# Nanobody mutations against a blue copper domain protein

The surface covered by this binder consisted mostly of loops, with a short stretch of helix, on a blue (type 1) copper domain-containing protein from Alphaproteobacteria. The binder was a 120-residue nanobody (VHH). All structures and binding effects were computed, and none was tested experimentally.

Target sequence: MFLDRRTVTAMLVGLGFSGRAAWAQGKTVDVSMAQSPKMRFVPETVTVKAGDTVKWTNPHNISHTVTFDPSKAATAANAALPAGVEPFDSGAVEEEGTFSHTFTVKGTYKYVCAYHEAMGMVGTVIVT

Starting nanobody: DVQLVESGGGLVQPGGSLRLSCAASGDIFVIFEMGWYRQAPGKQRELVATILYLGIAIYADSVKGRFTISRDNAKNTVYLQMNSLRPEDTAVYYCNAINYYYDEPDVLYWGQGTLVTVSS

Here is the predicted structure of the unmutated complex.
């Protein structure tokens, strides 16, 4: 069921956007999937503006997920989404893998690693 | 320090079964998670199955219904029962263990791997 859903920061390759593409693109904010000293998202909380992209990177040899889906979380509140936002999930992010998502709807997005939620591997994206 | 020793790999025909074992030994205080990963030639290492801190088993989609992970806590040993084996299950299978301590760093251990070959 997993398509490779790495959402790279899209360079809009369209004739109508070439002169303004940089203005339409937001910033990319990095989050690392840390293993030591504890498995966690670093930073655990990031604040971005609508239109910004968050890029998760797993530099370690333990699989993780970036799961914005209350139905896949052990505690639904740990993956709570703003009203009207459809759930989404990276699937397994293996060593050296990445997952990117561009946030367009303002609000507070909570997410988990579906494998390691019980050990406290949870995160927050605040979109302003 | 902790050592992990895998056993049970080998050559098996499609549709066959194997049982992998991985025993942890050494300076073992607490092991919260044990699991199995695999790496086929030219591919990245991927999760096969793991037993989490609370005993919940998680499986990769490709092995659900065919593989069963279990553990014997008294022996610090994890098992992988592999049934209905397919050629695409051919890989080196690695055991891992993660010790979780309260205010201490998590510590990750890997075994040397055991080869599973599924071929007619």
């Amino acid at each position: 069921m997993f398509l490779d859903r790495r959402t790279v920061t899209a360079m809009l390759v369209g004739l109508g956007f070439s002169g303004r593409a940089a203005w339409a693109q937001g910033k990319t904010v990095d989050v690392s999937m840390a293993q030591s000293p504890k498995m966690r998202f670093v930073p655990e909380t990031v604040t971005v503006k609508a239109g910004d992209t968050v890029k998760w990177t797993n530099p370690h040899n333990i699989s993780h997920t970036v799961t914005f889906d209350p139905s896949k979380a052990a505690t639904a509140a740990n993956a709570a989404l703003p009203a009207g936002v459809e759930p989404f999930d990276s699937g397994a992010v293996e060593e050296e893998g990445t997952f990117s998502h561009t946030f367009t709807v303002k609000g507070t997005y909570k997410y988990v690693c579906a494998y390691h939620e019980a050990m406290g591997m949870v995160g927050t994206v605040i979109v302003t | 320090d902790v050592q992990l020793v895998e056993s049970g790999g080998g050559l098996v025909q499609p549709g066959g079964s194997l049982r992998l074992s991985c025993a942890a030994s050494g300076d073992i205080f607490v092991i919260f998670e044990m699991g199995w990963y695999r790496q086929a030639p030219g591919k990245q290492r991927e999760l096969v199955a793991t037993i989490l801190y609370l005993g919940i088993a998680i499986y990769a989609d490709s092995v659900k219904g065919r593989f069963t992970i279990s553990r014997d806590n008294a022996k610090n040993t994890v098992y992988l029962q592999m049934n209905s084996l397919r050629p695409e299950d051919t890989a080196v299978y690695y055991c891992n263990a993660i010790n979780y301590y309260y205010d201490e760093p998590d510590v990750l251990y890997w075994g040397q791997g055991t080869l599973v070959t599924v071929s007619s």

Residues were numbered sequentially along each chain, not by an antibody scheme. Each candidate was made from the best design so far, called the reference, and compared with it.

## L108N

The first candidate replaced Leu108 in the binder's CDR3 with asparagine. The starting design had no reliable placement on the target, so the leucine had no assignable partners. The predicted effect on binding was unfavorable. The candidate could not be placed with confidence either, leaving no contacts to explain the result, and the starting design remained the reference.

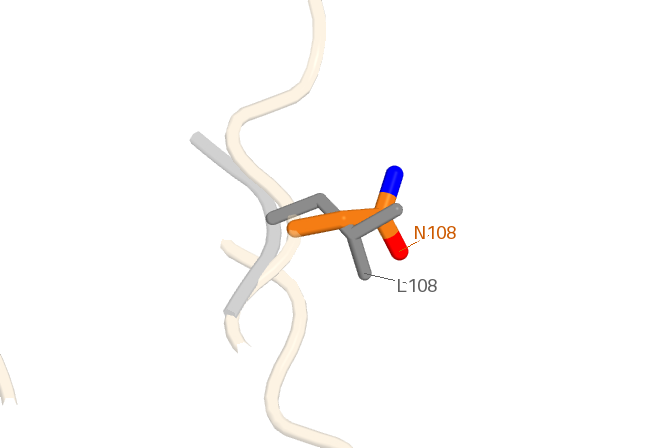
L108N with the old binder laid onto the new pose, old side chain gray and new one orange; target residues, blue in close-ups, were too distant to draw. In every panel, a dashed line is a polar contact in that particular model; the text follows the consensus of the predictions, so the two can differ.

## Y102P

Binder Tyr102, also in CDR3 and likewise without assignable partners, became proline. Relative to the reference, predicted binding improved. The nanobody now adopted a defined pose, although Pro102 itself made no lasting contact with the target. Proline restricts the backbone, so it may have favored a loop shape that presented neighboring residues to the target. Y102P was carried forward.

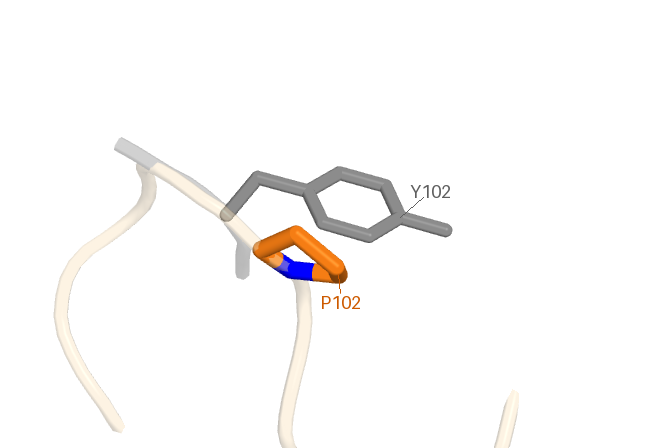
Y102P, with no target residue near enough to draw.

## F32Y

This mutation added a hydroxyl to CDR1 Phe32, which rested against the target's helical residues Ala118 and Met119. The candidate was predicted to bind about as well as the reference. Tyr32 lay against the same pair, suggesting that the ring did the work and the hydroxyl added little in this setting. Phe32 was retained.

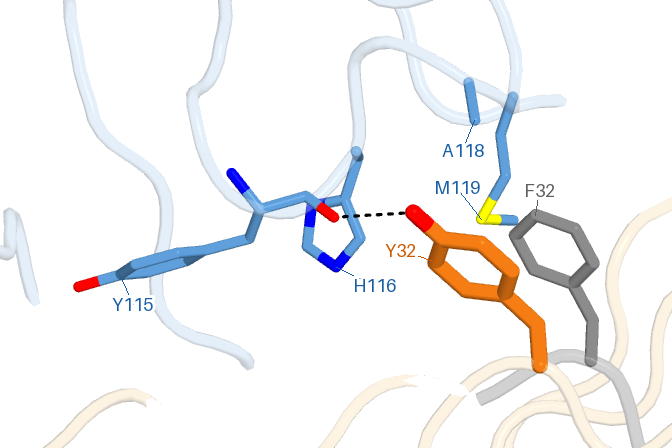
F32Y beside target Tyr115, His116, Ala118 and Met119.

## L52I

Leu52 in CDR2, which only grazed target Tyr115 and Ala118, was exchanged for isoleucine. In the model, this made for an essentially unchanged binder. Ile52 brushed Ala118 alone, and such light contact probably left little to gain or lose by moving the side chain's branch point. The mutation was not kept.

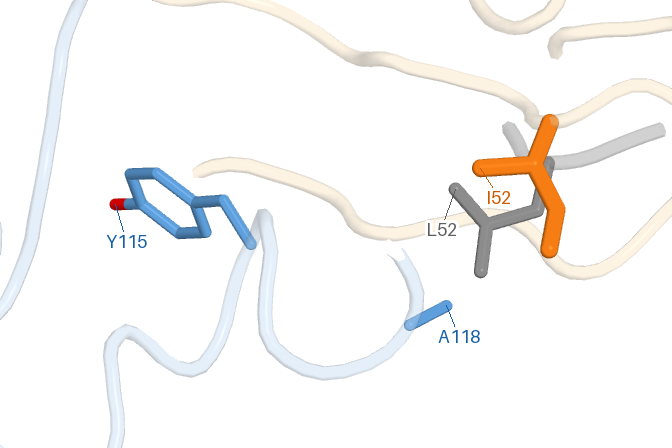
L52I with target Tyr115 and Ala118.

## P105L

Leucine replaced CDR3 Pro105, whose ring lay against target Pro37. The computed effect, judged against the reference, was a reduction in binding. No dependable pose emerged for the candidate, and it was set aside. Leucine is also nonpolar, so the missing property may have been proline's compact shape or its restraint on the loop.

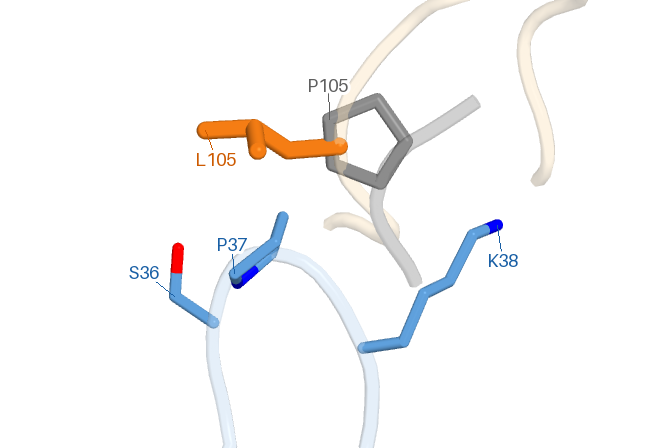
P105L near target Ser36, Pro37 and Lys38.

## I98R/P105L/L108G

Three CDR3 residues changed together. Ile98 had packed against target Met39, Ile62 and Met119, Pro105 against target Pro37, and Leu108 against target Ile62. Given these mutations, binding was expected to be greatly diminished. The candidate had no trustworthy pose and was dropped. A charge among nonpolar groups, the loss of the proline ring and the removal of a side chain could each have contributed, though only P105L had been tried alone.

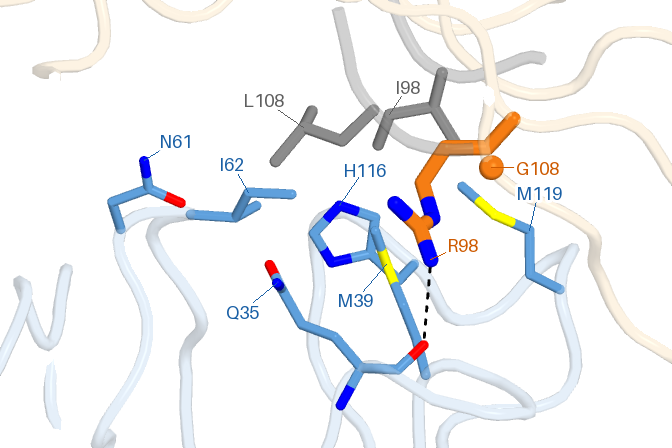
I98R and L108G with target Gln35, Met39, Asn61, Ile62, His116 and Met119.

## E104W/D106Q/L108Y

In the reference's CDR3, the backbone of Glu104 hydrogen-bonded to target Lys38. Binder Asp106 packed against that lysine, formed a salt bridge with it and shared a backbone hydrogen bond with target Pro37, while binder Leu108 touched target Ile62. Tryptophan, glutamine and tyrosine were evaluated together at these positions, and the prediction was unfavorable. The pose became uncertain and the reference stood. Removing negative charge near the lysine or adding two bulky rings might have been responsible.

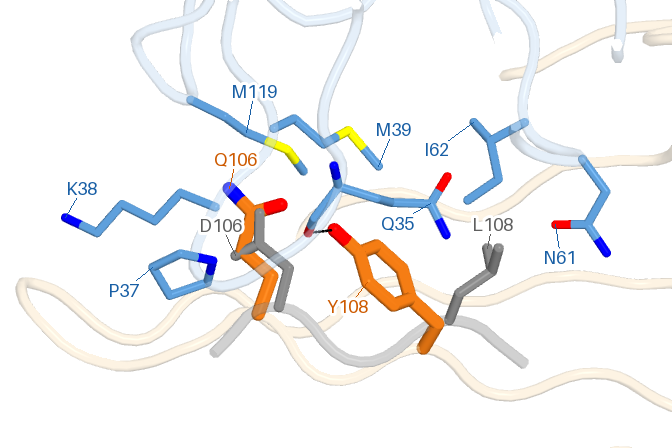
D106Q and L108Y among target residues including Pro37, Lys38, Asn61 and Ile62.

## D106V

Binder Asp106, with its salt bridge to target Lys38 and backbone bond to target Pro37, was next changed on its own to valine. Modeled binding deteriorated relative to the reference. The candidate could not be positioned reliably and was not kept. Valine cannot pair with a lysine's charge, and in this background nothing appeared to make up for that.

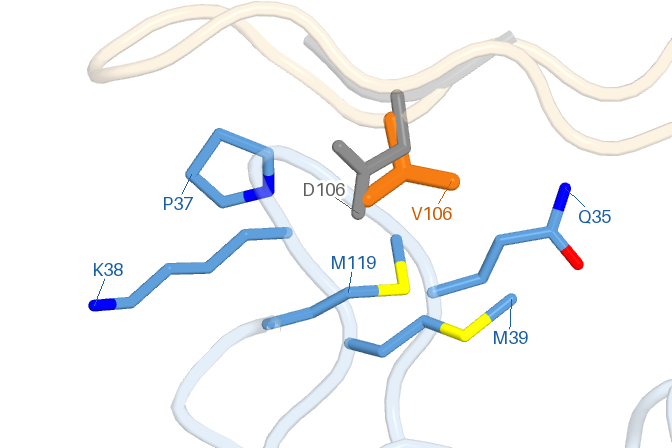
D106V with target Gln35, Pro37, Lys38, Met39 and Met119.

## I98V

This mutation trimmed one carbon from binder Ile98, which touched target Met39, Ile62 and Met119. The candidate was predicted to hold the target much as the reference did. Val98 reached only Met39, while the backbone of binder Tyr101 gained a hydrogen bond to target Lys38. The gain may have offset the lost packing, or that packing may have mattered little. Ile98 stayed.

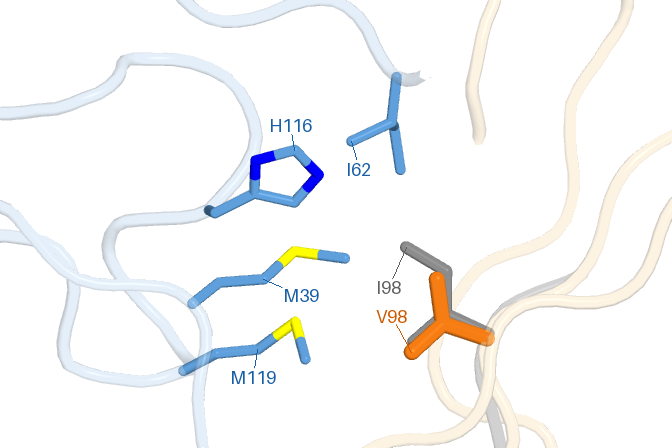
I98V facing target Met39, Ile62, His116 and Met119.

## D106Y

Tyrosine took the place of binder Asp106, the partner of target Pro37 and Lys38. This made for a far worse predicted binder, with no credible pose, and it was discarded. Like valine, tyrosine removed the charge. The larger penalty suggested that its ring was also hard to accommodate where the two backbones met.

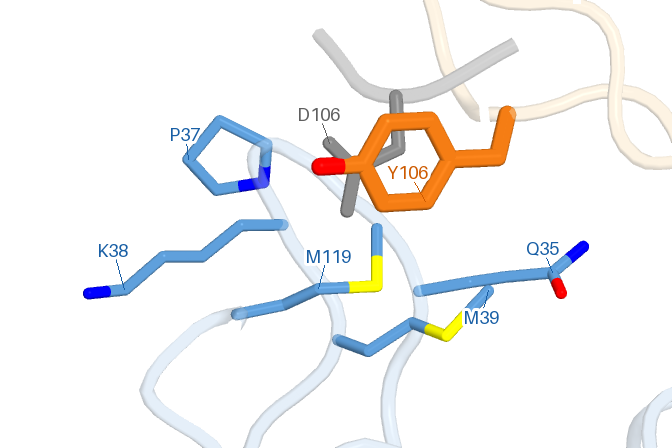
D106Y with target Gln35, Pro37, Lys38, Met39 and Met119.

## E33Q

Glu33 in CDR1, which hydrogen-bonded to target His116, became glutamine. The effect on predicted binding was a large reduction, and the nanobody lost its well-defined placement. Glutamine is nearly the same size as glutamate but is neutral and replaces an acceptor oxygen with a donor group. The histidine contact therefore seemed to depend on the carboxylate, and Glu33 was retained.

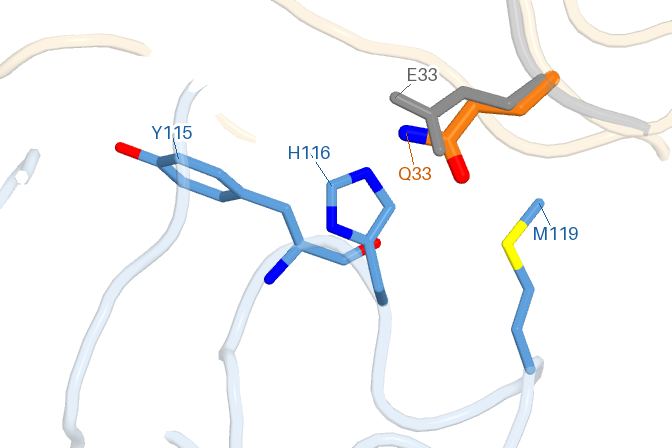
E33Q, with the variant laid onto the earlier design's pose, beside target Tyr115, His116 and Met119.

## L108N with Pro102 present

Binder Leu108, now resting against target Ile62, was again changed to asparagine. Given this mutation, the model expected improved binding. Asn108 kept the Ile62 contact and added a hydrogen bond to target Asn61. Binder Trp110 also came against Ile62, while binder Phe32 lost target Ala118 and binder Ile98 lost target Met119.

Only Y102P separated this candidate from the earlier L108N candidate. The proline plausibly arranged CDR3 so that the amide could reach a partner. This design became the reference.

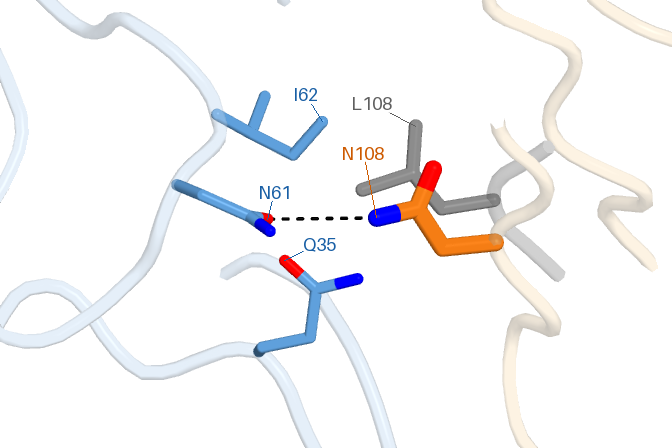
L108N with target Gln35, Asn61 and Ile62.

## P105M

Methionine was evaluated in place of binder Pro105, which still lay against target Pro37, and the computed verdict was unfavorable. Met105 kept that contact, and binder Ile98 gained packing against target Ile62, so the contacts did not explain the decline. Together with P105L, the result suggested that proline's rigidity mattered beyond what it touched. Pro105 stayed.

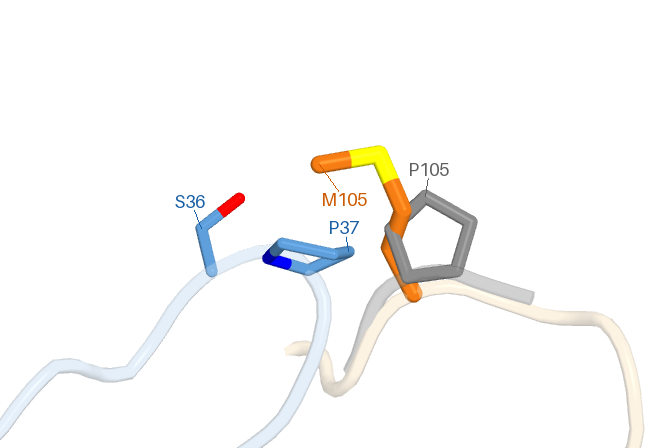
P105M next to target Ser36 and Pro37.

## N108Q

Binder Asn108, bonded to target Asn61 and touching target Ile62, was lengthened to glutamine. Relative to the reference, predicted binding improved, and the mutation was carried forward.

Gln108 kept both interactions while contacts shifted elsewhere. Binder Phe32 gained packing against target His116 and Ala118, and framework Tyr37 moved its hydrogen bond from the backbone of target Ser63 to that of Asn61. Binder Gln44 lost its bond to the backbone of target Glu95, and binder Leu47 left target Tyr115. The longer amide may have let the whole nanobody settle differently.

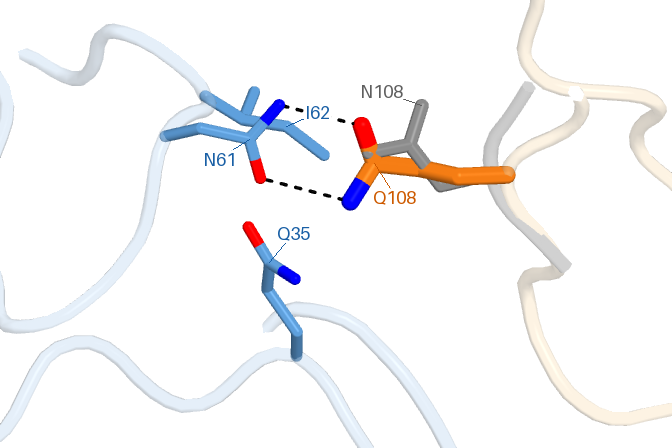
N108Q with target Gln35, Asn61 and Ile62.

## F32Y/Y100W/D106V

This candidate altered CDR1 and CDR3 together. Binder Phe32 had touched target His116, Ala118 and Met119, and binder Tyr100 had also touched Met119. Binder Asp106 had packed and paired with target Lys38 and hydrogen-bonded to the backbones of target Pro37 and Met39. The candidate was predicted to bind more tightly and became the reference.

Tyr32 hydrogen-bonded to the backbone of target Tyr115 and stayed against His116 and Met119, and Trp100 lay on Met119. Val106 kept the backbone bond to Pro37 and packed against Met39. The salt bridge disappeared, as did bonds from the backbones of binder Tyr101 and Glu104 to Lys38.

Nonpolar packing around the methionines may have replaced the polar hold on the lysine. No single mutation could be credited: on an earlier reference F32Y had been neutral and D106V unfavorable, and Y100W was never tried alone.

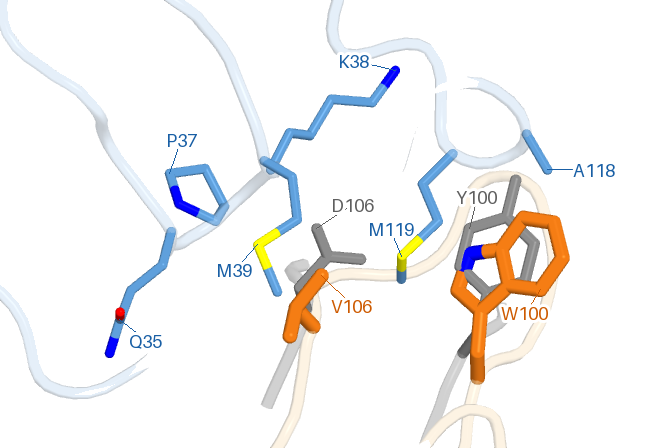
D106V and Y100W with target Gln35, Pro37, Lys38, Met39, Ala118 and Met119.

## I56P

Ile56 in CDR2, in glancing contact with target Tyr115, became proline. By prediction, this made for a worse binder, and it was not kept. Pro56 had no persistent contact with the target. Because the lost contact was so light, distortion of the CDR2 backbone may also have played a part.

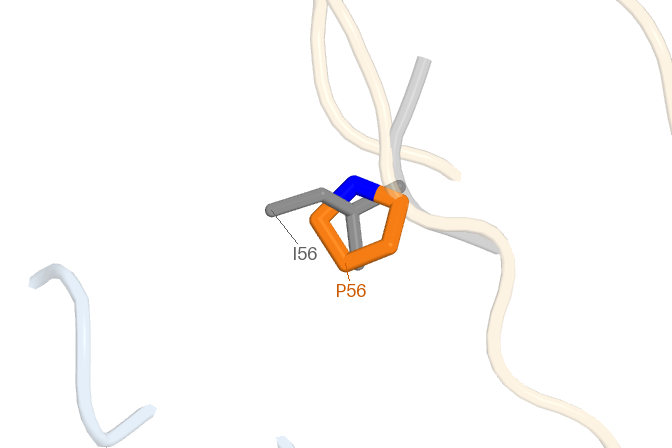
I56P with the old binder laid onto the new pose and no target residue close enough to draw.

## L54S

Serine replaced Leu54, a CDR2 residue with no stable target contact. The modeled effect on binding, judged against the reference, was an improvement, and the mutation was kept. Ser54 made no stable contact either, although framework Leu47 gained packing against target Glu94. A small polar residue may have suited this loop better, but the contacts gave no direct explanation.

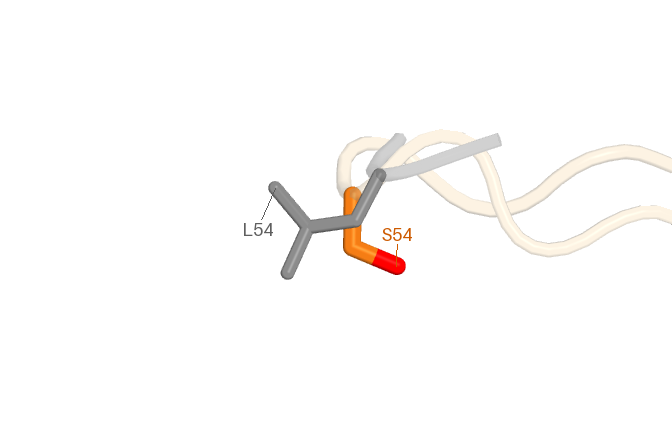
L54S, with no target residue within drawing distance.

## F32Y/L54S/Y100W/Y102P/D106V/L108Q

The best design overall carried these six mutations. It was predicted to bind far better than the starting nanobody, and its interface was modeled with confidence.

Final nanobody: DVQLVESGGGLVQPGGSLRLSCAASGDIFVIYEMGWYRQAPGKQRELVATILYSGIAIYADSVKGRFTISRDNAKNTVYLQMNSLRPEDTAVYYCNAINWYPDEPVVQYWGQGTLVTVSS

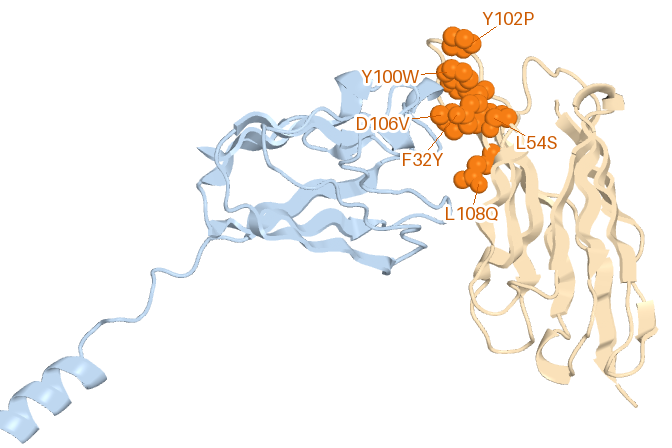
The whole final complex, with the target pale blue, the binder pale orange and side chains that differ from the start as orange spheres.

## What the predictions favored

Around target Tyr115, His116 and Met119, the predictions favored a carboxylate at binder position 33 for the histidine, with aromatic rings at 32 and 100 against the methionine. The binder's aliphatic Leu52, Ile56 and Ile58 covered the tyrosine.

At target Asn61 and Ile62, they favored an amide at binder position 108 once Pro102 was present, with glutamine ahead of asparagine. Binder Tyr37 also bonded to Asn61, and position 98 accepted either isoleucine or valine. On the framework, Arg45 formed a salt bridge with target Glu95, and Leu47 rested on target Glu94.

Along target Pro37 to Met39, they favored binder Pro105 and a backbone hydrogen bond from position 106. Aspartate suited that position, and valine was favored only in a later design that also had Tyr32, Trp100 and Gln108. Binder Pro102 and Ser54 helped without steady target contact.

The changes to avoid, on these predictions, were neutralizing binder Glu33, putting tyrosine at 106, replacing Pro105 with a flexible nonpolar residue, introducing proline at 56, and the combinations I98R/P105L/L108G and E104W/D106Q/L108Y.